The target is a Ktedonobacteraceae protein of the polyketide cyclase / dehydrase and lipid transport family, possibly a single domain of it. Its binding site combines helices, strands and loops, with many hydrophobic side chains among polar and charged ones.

Target sequence: MKVVKTVLIKRPIEDVFTYVTDMKKVTEWTPASEIRQIGSGPICVGACYWQAGEFFGRRLEFTTEITQYEAPRQFGLKSLTGPVTLETLMLFEPSGENTRVTMTGEGEPGGLFKFARSLVSSMLDKQLDAQLEKLKRRLEQDS

Starting minibinder, 63 residues: DDEELEELIEKMDEVADDPEKMLKALEKFAEKQLKKGKISPSEAKELVDAYIQIMIQFGPPPQ

Structure prediction before any mutation:
Amino acid sequence: MKVVKTVLIKRPIEDVFTYVTDMKKVTEWTPASEIRQIGSGPICVGACYWQAGEFFGRRLEFTTEITQYEAPRQFGLKSLTGPVTLETLMLFEPSGENTRVTMTGEGEPGGLFKFARSLVSSMLDKQLDAQLEKLKRRLEQDS
Amino acid sequence: DDEELEELIEKMDEVADDPEKMLKALEKFAEKQLKKGKISPSEAKELVDAYIQIMIQFGPPPQ
């Protein structure tokens, strides 16, 4: 299943891309409470990260891998662990002096349940909206 | 089944701004499916954990 959301951010594309791809700032606009690079090296396709967060007394840890990195136009991730194989792709397009961000979220709930696809799609739809709105607020108010 | 799934999706729309209520609605749905024998205990846990993974990876930060 696939969910696509678009938001207009009133900031230049270089500012938006730099903020989104700064892994030290992920905890500012996502629920991750910790993030660490697995291994070493520059941010690039194939770089892996361990993340953890807590959600109403429940803790989950998972790993992700960068799947797309073309500054300032594309940034993509996939989950390597967890109950859902989640992939995201963010596309950045100039819109005058502003930036149009299109975020695509894809997930497969282990392939076991067709009704679970509809539920995962609905969950992803709602959460991408909230995440993109938070990102927009951070970027438009942090200058 | 489909009716209960539709009811859950409607509840999720109703409480979309409250992540705790969304989690509780999902837990209630999973428990109901488990009691009806439509899913296993591991599948019930997987559904709840899938939501939590989505929230941690894609949701707004806590606060």
């Amino acid at each position: 299943m696939k969910v696509v959301k678009t938001v207009l951010i009133k900031r230049p594309i270089e500012d938006v891309f730099t903020y989104v791809t700064d892994m030290k700032k992920v905890t500012e606009w996502t629920p991750a409470s910790e993030i660490r690079q697995i291994g070493s090296g520059p941010i690039c396709v194939g770089a892996c990260y361990w993340q953890a967060g807590e959600f109403f007394g429940r803790r989950l840890e998972f790993t992700t891998e960068i799947t797309q990195y073309e500054a300032p136009r594309q940034f993509g991730l996939k989950s390597l662990t967890g109950p859902v194989t989640l992939e995201t792709l963010m596309l950045f397009e100039p819109s005058g002096e502003n930036t149009r961000v299109t975020m695509t979220g894809e997930g497969e709930p282990g392939g076991l349940f067709k009704f679970a696809r509809s539920l995962v799609s609905s969950m992803l739809d709602k959460q991408l909206d909230a995440q993109l709105e938070k990102l927009k607020r951070r970027l438009e108010q942090d200058s | 089944d489909d009716e209960e799934l539709e009811e859950l999706i409607e509840k999720m729309d109703e409480v979309a701004d409250d992540p705790e209520k969304m989690l509780k609605a999902l837990e209630k749905f999973a428990e109901k499916q488990l009691k009806k024998g439509k899913i296993s205990p591991s599948e019930a846990k997987e559904l709840v954990d899938a939501y939590i993974q989505i929230m941690i990876q894609f949701g707004p930060p806590p606060q």

All structures and binding outcomes here are computed predictions, not measurements. Mutations always refer to the binder, and each design modifies the template, the best design so far.

## Design 1

Does M12F+L23Y+I56M+P61S give better affinity than the starting binder has? Yes, predicted affinity is better, and this becomes the template. In the binder's tail, S61 retains proline's packing against target W29 and T30 and adds hydrogen bonds to target E28, W29 and K134. In helix 3, binder M56 additionally reaches target P31. The backbone NH that proline lacks may help, but no mutation can be credited alone.

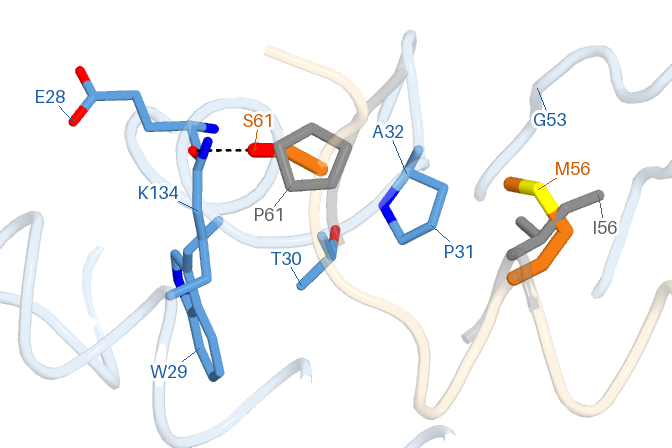
I56M+P61S, with old side chains gray, new ones orange, and target residues including E28, W29, P31 and K134 blue. The close-ups each come from a single predicted structure, whose polar contacts are dashed; some don't hold up in repeat predictions, and the text doesn't count them.

## Design 2

Is binding diminished in the L5P+E46L+A50F+I52K variant? No, predicted binding is about the same, and the template stays. In helix 3, binder F50 lies against target P83, V84 and V120, where alanine made little contact. Meanwhile, binder P5 in helix 1 only grazes target L119, and binder K52 loses target R58. Gains and losses may cancel.

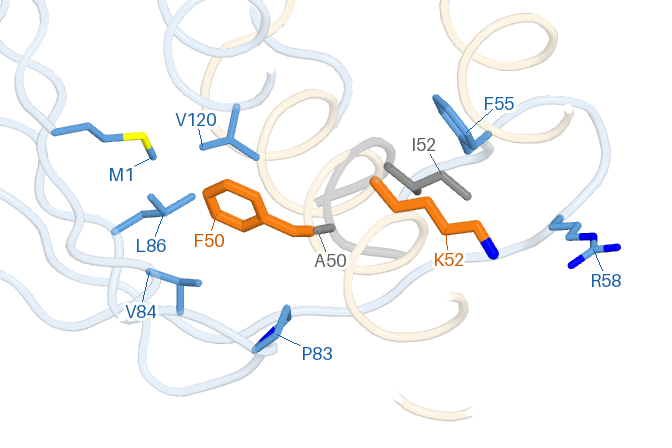
A50F+I52K with target F55, R58, P83, V84 and V120.

## Design 3

Would dropping E43Q+A50V from the panel mean missing a better binder? Yes, it is predicted to bind better and becomes the template. Both mutations lie in helix 3, replacing residues that hardly met the target. Glutamine now contacts target F113, while valine rests against target P83, V84 and V120, plausibly covering hydrophobic surface that alanine left open. Either could be responsible.

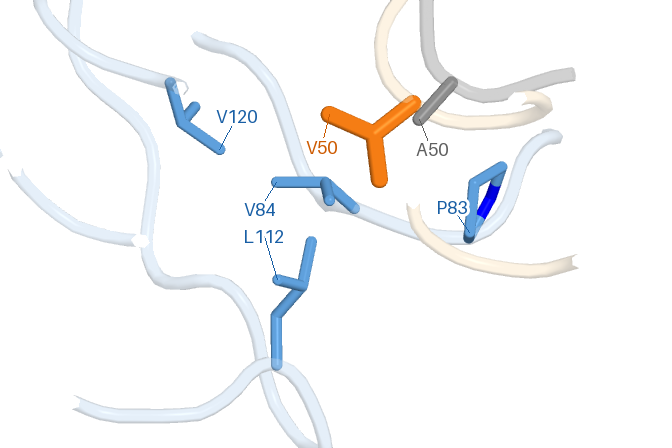
A50V with target P83, V84, L112 and V120.

## Design 4

Does E20I+Y51W weaken or strengthen the binder's grip? It weakens the predicted grip and is set aside. In helix 2, isoleucine touches target F56 just as glutamate did. In helix 3, tryptophan keeps tyrosine's contact with target M123 but loses target F55, so the larger ring may fit less well.

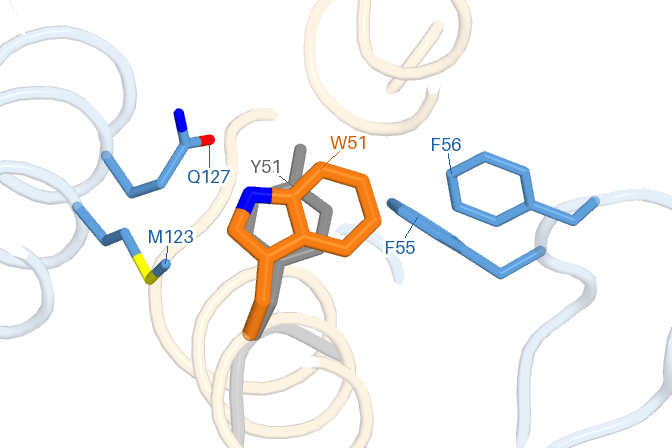
Y51W with target F55, F56, M123 and Q127.

## Design 5

Is it true that the Q53H variant binds more poorly than the template? Yes, poorer binding is predicted, so glutamine stays. From helix 3, binder Q53 hydrogen-bonds to target S79 and the backbone of target T81 and V84. Histidine makes none of these bonds, suggesting that this loop needs the reach and geometry of glutamine's amide.

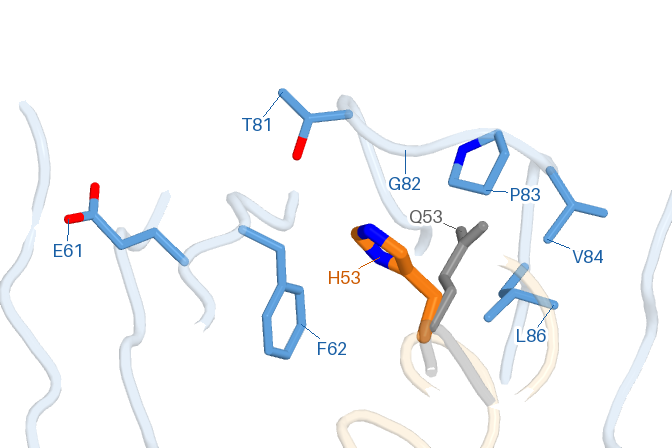
Q53H with target T81, G82, P83, V84 and L86.

## Design 6

Might L5H+I52G be expected to bind more poorly? Yes, poorer binding is expected, and the template stands. Histidine preserves leucine's contact with target L119 and adds target F115, but glycine gives up most of isoleucine's packing against target F55 and L60. That loss, along with glycine's tendency to destabilize helices, is a plausible cause.

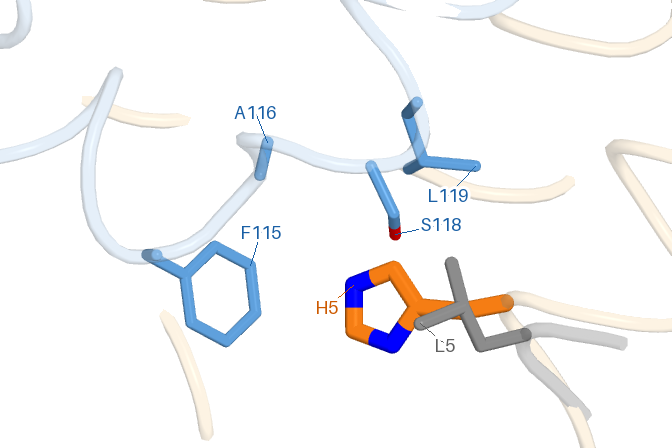
L5H with target F115, A116, S118 and L119.

## Design 7

Does E46L+V50Y give better affinity than the template has? No, predicted affinity is about equal, and the pair is not adopted. In helix 3, binder L46 trades target L112 for target P83. Binder Y50 keeps valine's partners, adds target P109 and hydrogen-bonds to the backbone of target G110. Extra contacts need not bring a net gain.

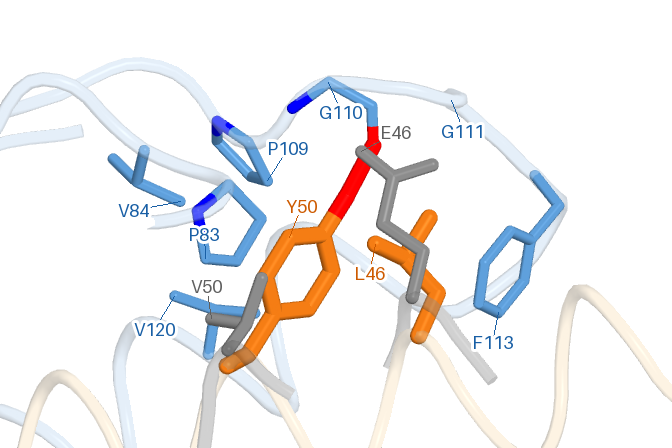
E46L+V50Y with target P83, V84, P109, G110 and F113.

## Design 8

Is binding diminished with E46L alone? No, predicted binding is enhanced, making this the template. Glutamate lay against target L112 and F113, whereas leucine meets target P83 and F113. Removing a charge from these nonpolar surroundings probably helps. The comparison also implies that V50Y cancels this benefit in design 7, perhaps through its bulk.

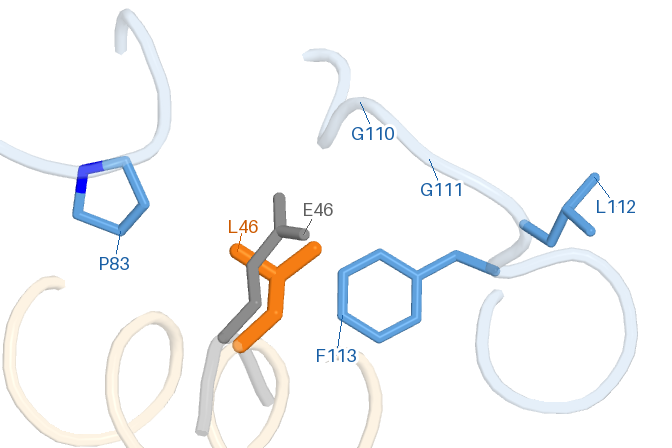
E46L with target P83, L112 and F113.

## Design 9

Would leaving out F58Q+P60L mean missing a better binder? No, predicted binding declines sharply, so it is dropped. At the end of helix 3, binder F58 nestles among target L86, T88, M103, G105, L124 and L128; glutamine retains only the last. In the tail, binder position 60 shifts from target A130 and K134 to target V20 and M90. Vacating the largely hydrophobic pocket is probably costly, though the tail may contribute.

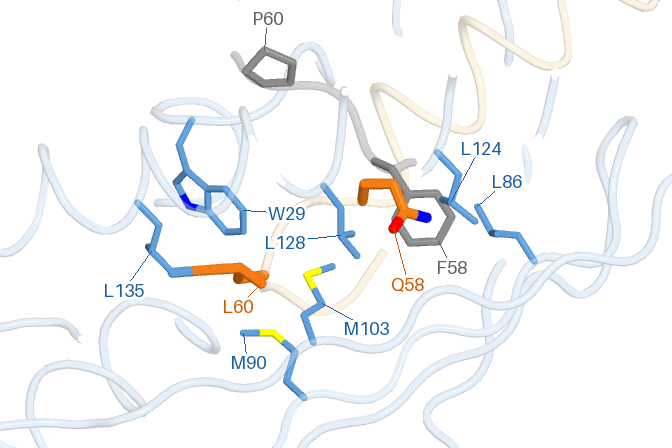
F58Q+P60L with target L86, M90, M103, L124 and L128.

## Design 10

Does V50F+Q53M loosen or tighten the hold on the target? It greatly loosens the modelled hold, and the template stays. Methionine packs much as glutamine did but loses the hydrogen bonds to target S79, T81 and V84. Phenylalanine exchanges target P83 and V120 for target V84 and P109. Both missing bonds and excess bulk may hurt.

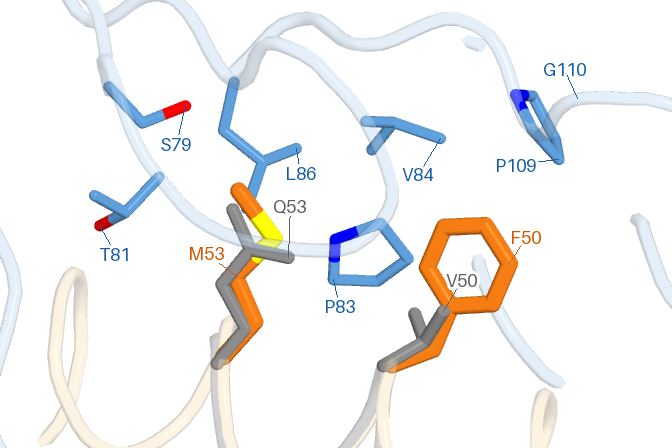
V50F+Q53M with target S79, T81, P83, V84 and P109.

## Design 11

Is it true that K38E+Q53H+Q57M+S61N binds more poorly than the template? Yes, according to the prediction, so it is not carried forward. Binder E38, in a loop, gains a salt bridge to target K114, binder M57 reaches further across the target's strands, and binder N61 still hydrogen-bonds to target backbone. However, histidine again loses the bonds to target S79 and T81, which may outweigh the additions.

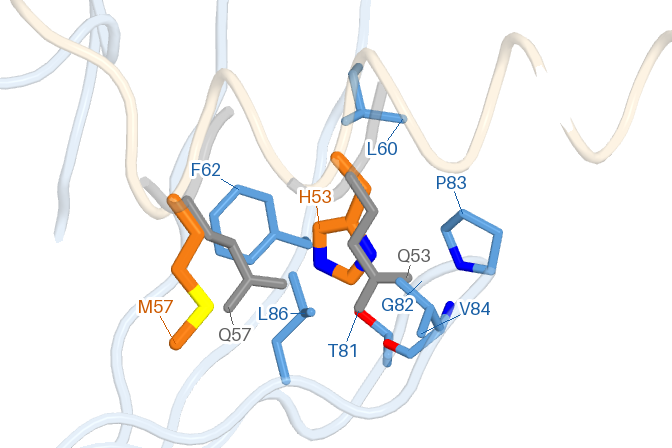
Q53H+Q57M with target L60, F62, T81, V84 and L86.

## Design 12

Might I52L+Q57M be expected to bind more poorly? No, it is expected to bind better and becomes the template. In helix 3, binder M57 keeps glutamine's contacts and adds target L77, K78, E87 and T88. Binder L52 meets target F55 as well as L60. Fuller nonpolar packing on the strands is a likely reason, though neither mutation is tested alone.

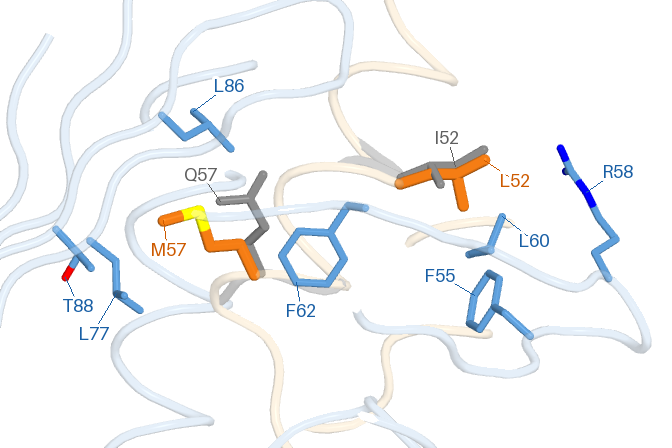
I52L+Q57M with target F55, L60, F62, L77 and T88.

## Design 13

Does Q53R+S61W improve on the template's affinity? No, predicted affinity is far poorer, and both are discarded. Arginine bonds to the backbone of target E61 in place of glutamine's partners, while tryptophan loses serine's bonds to target E28, W29 and K134. Both replacements may be too large to preserve these polar attachments.

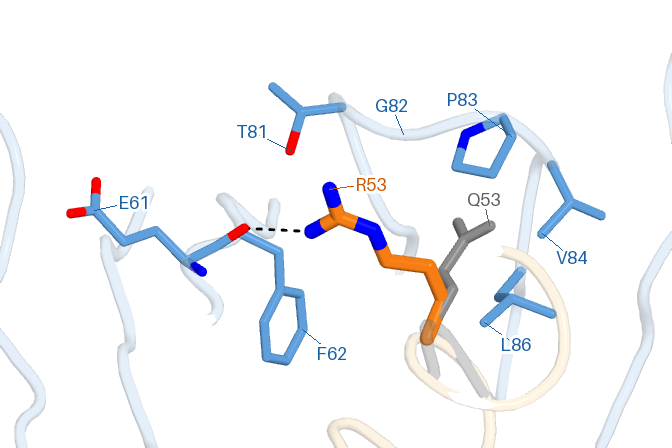
Q53R with target E61, T81, P83 and V84.

## Design 14

Is binding diminished in the M56F+G59Q variant? Yes, predicted binding is greatly diminished, so the template stands. Phenylalanine keeps methionine's contacts with target L60 and F62 and adds others, including target P31 and A52. Just past helix 3, glutamine loses glycine's backbone hydrogen bond to target Q131. The ring may crowd the site, or the turn may need glycine's flexibility.

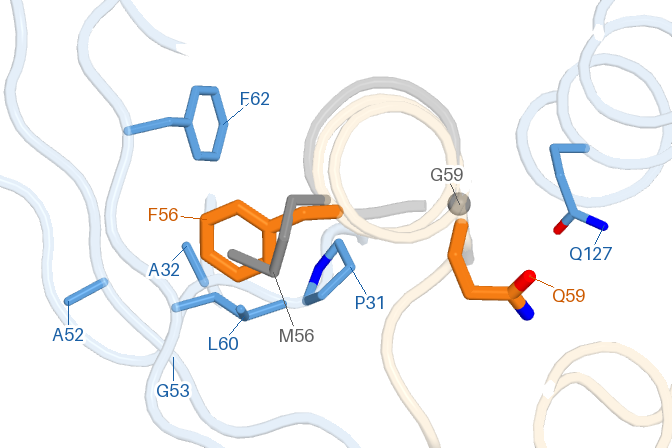
M56F+G59Q with target P31, A52, L60, F62 and Q127.

## Design 15

Would dropping Y23L+Q43E+L52E+Q63N cost us a better binder? No, predicted binding declines, so it can go. Binder L23 in helix 2 loses tyrosine's hydrogen bond to target R58. Binder E52 forms a salt bridge with that arginine but puts a charge beside hydrophobic target F55 and L60, possibly a poor trade. Binder E43 makes no lasting contact, and binder N63 adds a bond to target R138.

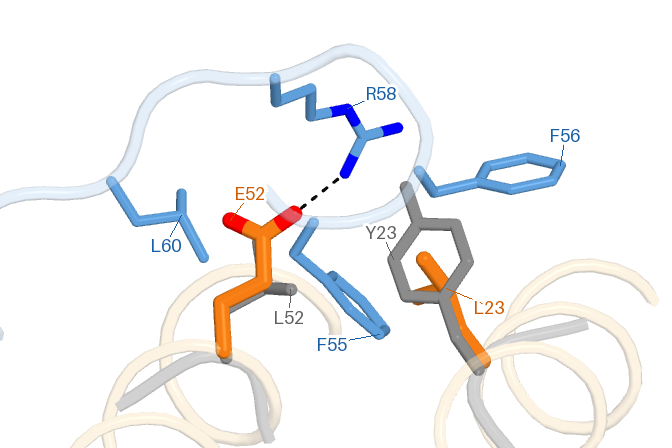
Y23L+L52E with target F55, F56, R58 and L60.

## Design 16

Does M56Y weaken or strengthen the grip? It weakens the computed grip, so methionine stays. Tyrosine retains target L60 and F62 and hydrogen-bonds to the backbone of target A52 and G53, yet binder P19, E20 and Y23 all lose target F55. A rigid ring here may disturb the packing of neighboring helix 2.

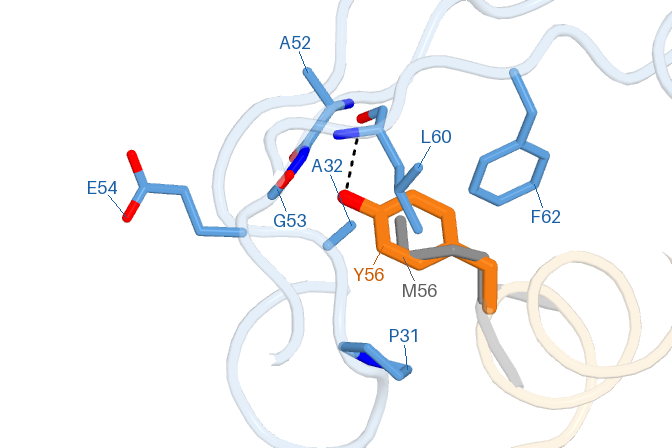
M56Y with target A52, G53, L60 and F62.

## Design 17

Is it true that L8M+K24W binds more poorly than the template? Yes, the prediction is poorer, and neither mutation is kept. In helix 1, methionine touches target L119 as leucine did. In helix 2, tryptophan loses lysine's contact with target F56 and finds no stable partner, which may explain the decline.

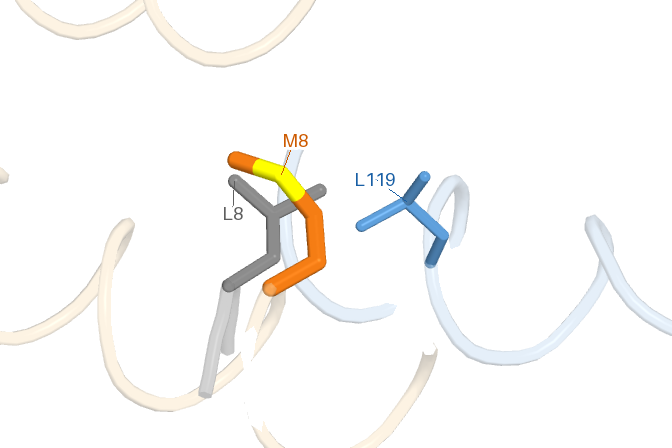
L8M with target L119.

## Design 18

Might Q63N be expected to bind more poorly? No, similar binding is expected, and the template is unchanged. The binder's terminal residue keeps its backbone bond to target R138 while losing the one to target K134. This tolerance suggests that the decline in design 15 comes mainly from its other mutations.

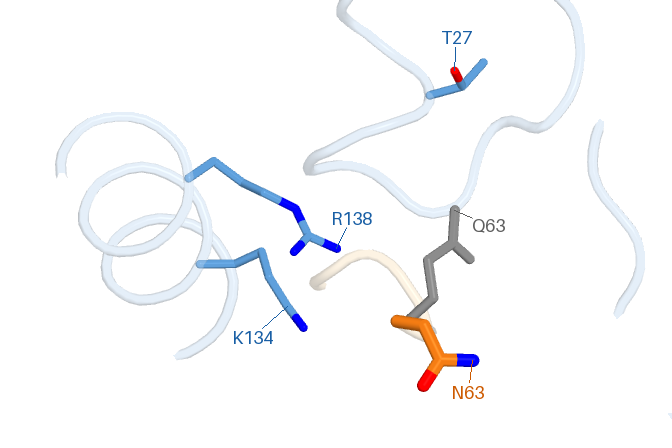
Q63N with target T27, K134 and R138.

## What the target wants

The best overall is design 12, carrying M12F+L23Y+E43Q+E46L+A50V+I52L+I56M+Q57M+P61S. It is predicted to bind far better than the starting binder, and its interface is modelled with confidence.

Final sequence: DDEELEELIEKFDEVADDPEKMYKALEKFAEKQLKKGKISPSQAKLLVDVYLQIMMMFGPSPQ

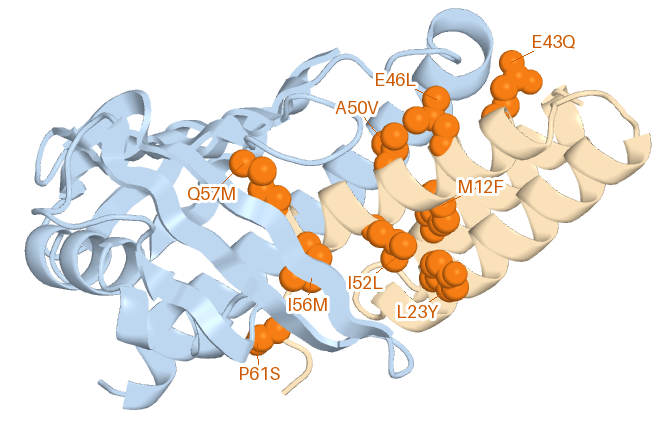
The final complex, with the target pale blue, the binder pale orange and side chains that differ from the start as orange spheres.

The predictions favor an interface carried by a largely hydrophobic helix 3. Binder L46 and V50 cover the loop around target P83, binder L52, M56 and M57 lie against the target's strands, and binder F58 fills the pocket between those strands and target L124 and L128. Binder F12, Y23 and Y51 add aromatic packing around target M123, F55 and F56. Among the adopted mutations, only E46L shows its benefit in isolation.

The predictions also favor specific polar attachments: glutamine at binder position 53 for target S79, T81 and V84, and small tail residues, binder G59 and S61, for bonds to target Q131, E28 and W29. They argue against replacing binder Q53 or placing aromatic rings at binder positions 50 and 56. Less directly, from combined mutations, they disfavor glycine or glutamate at binder position 52, a polar residue at 58, and bulky side chains at 59 and 61. A side chain that adds contacts is worth little if it displaces the packing and hydrogen bonds already there.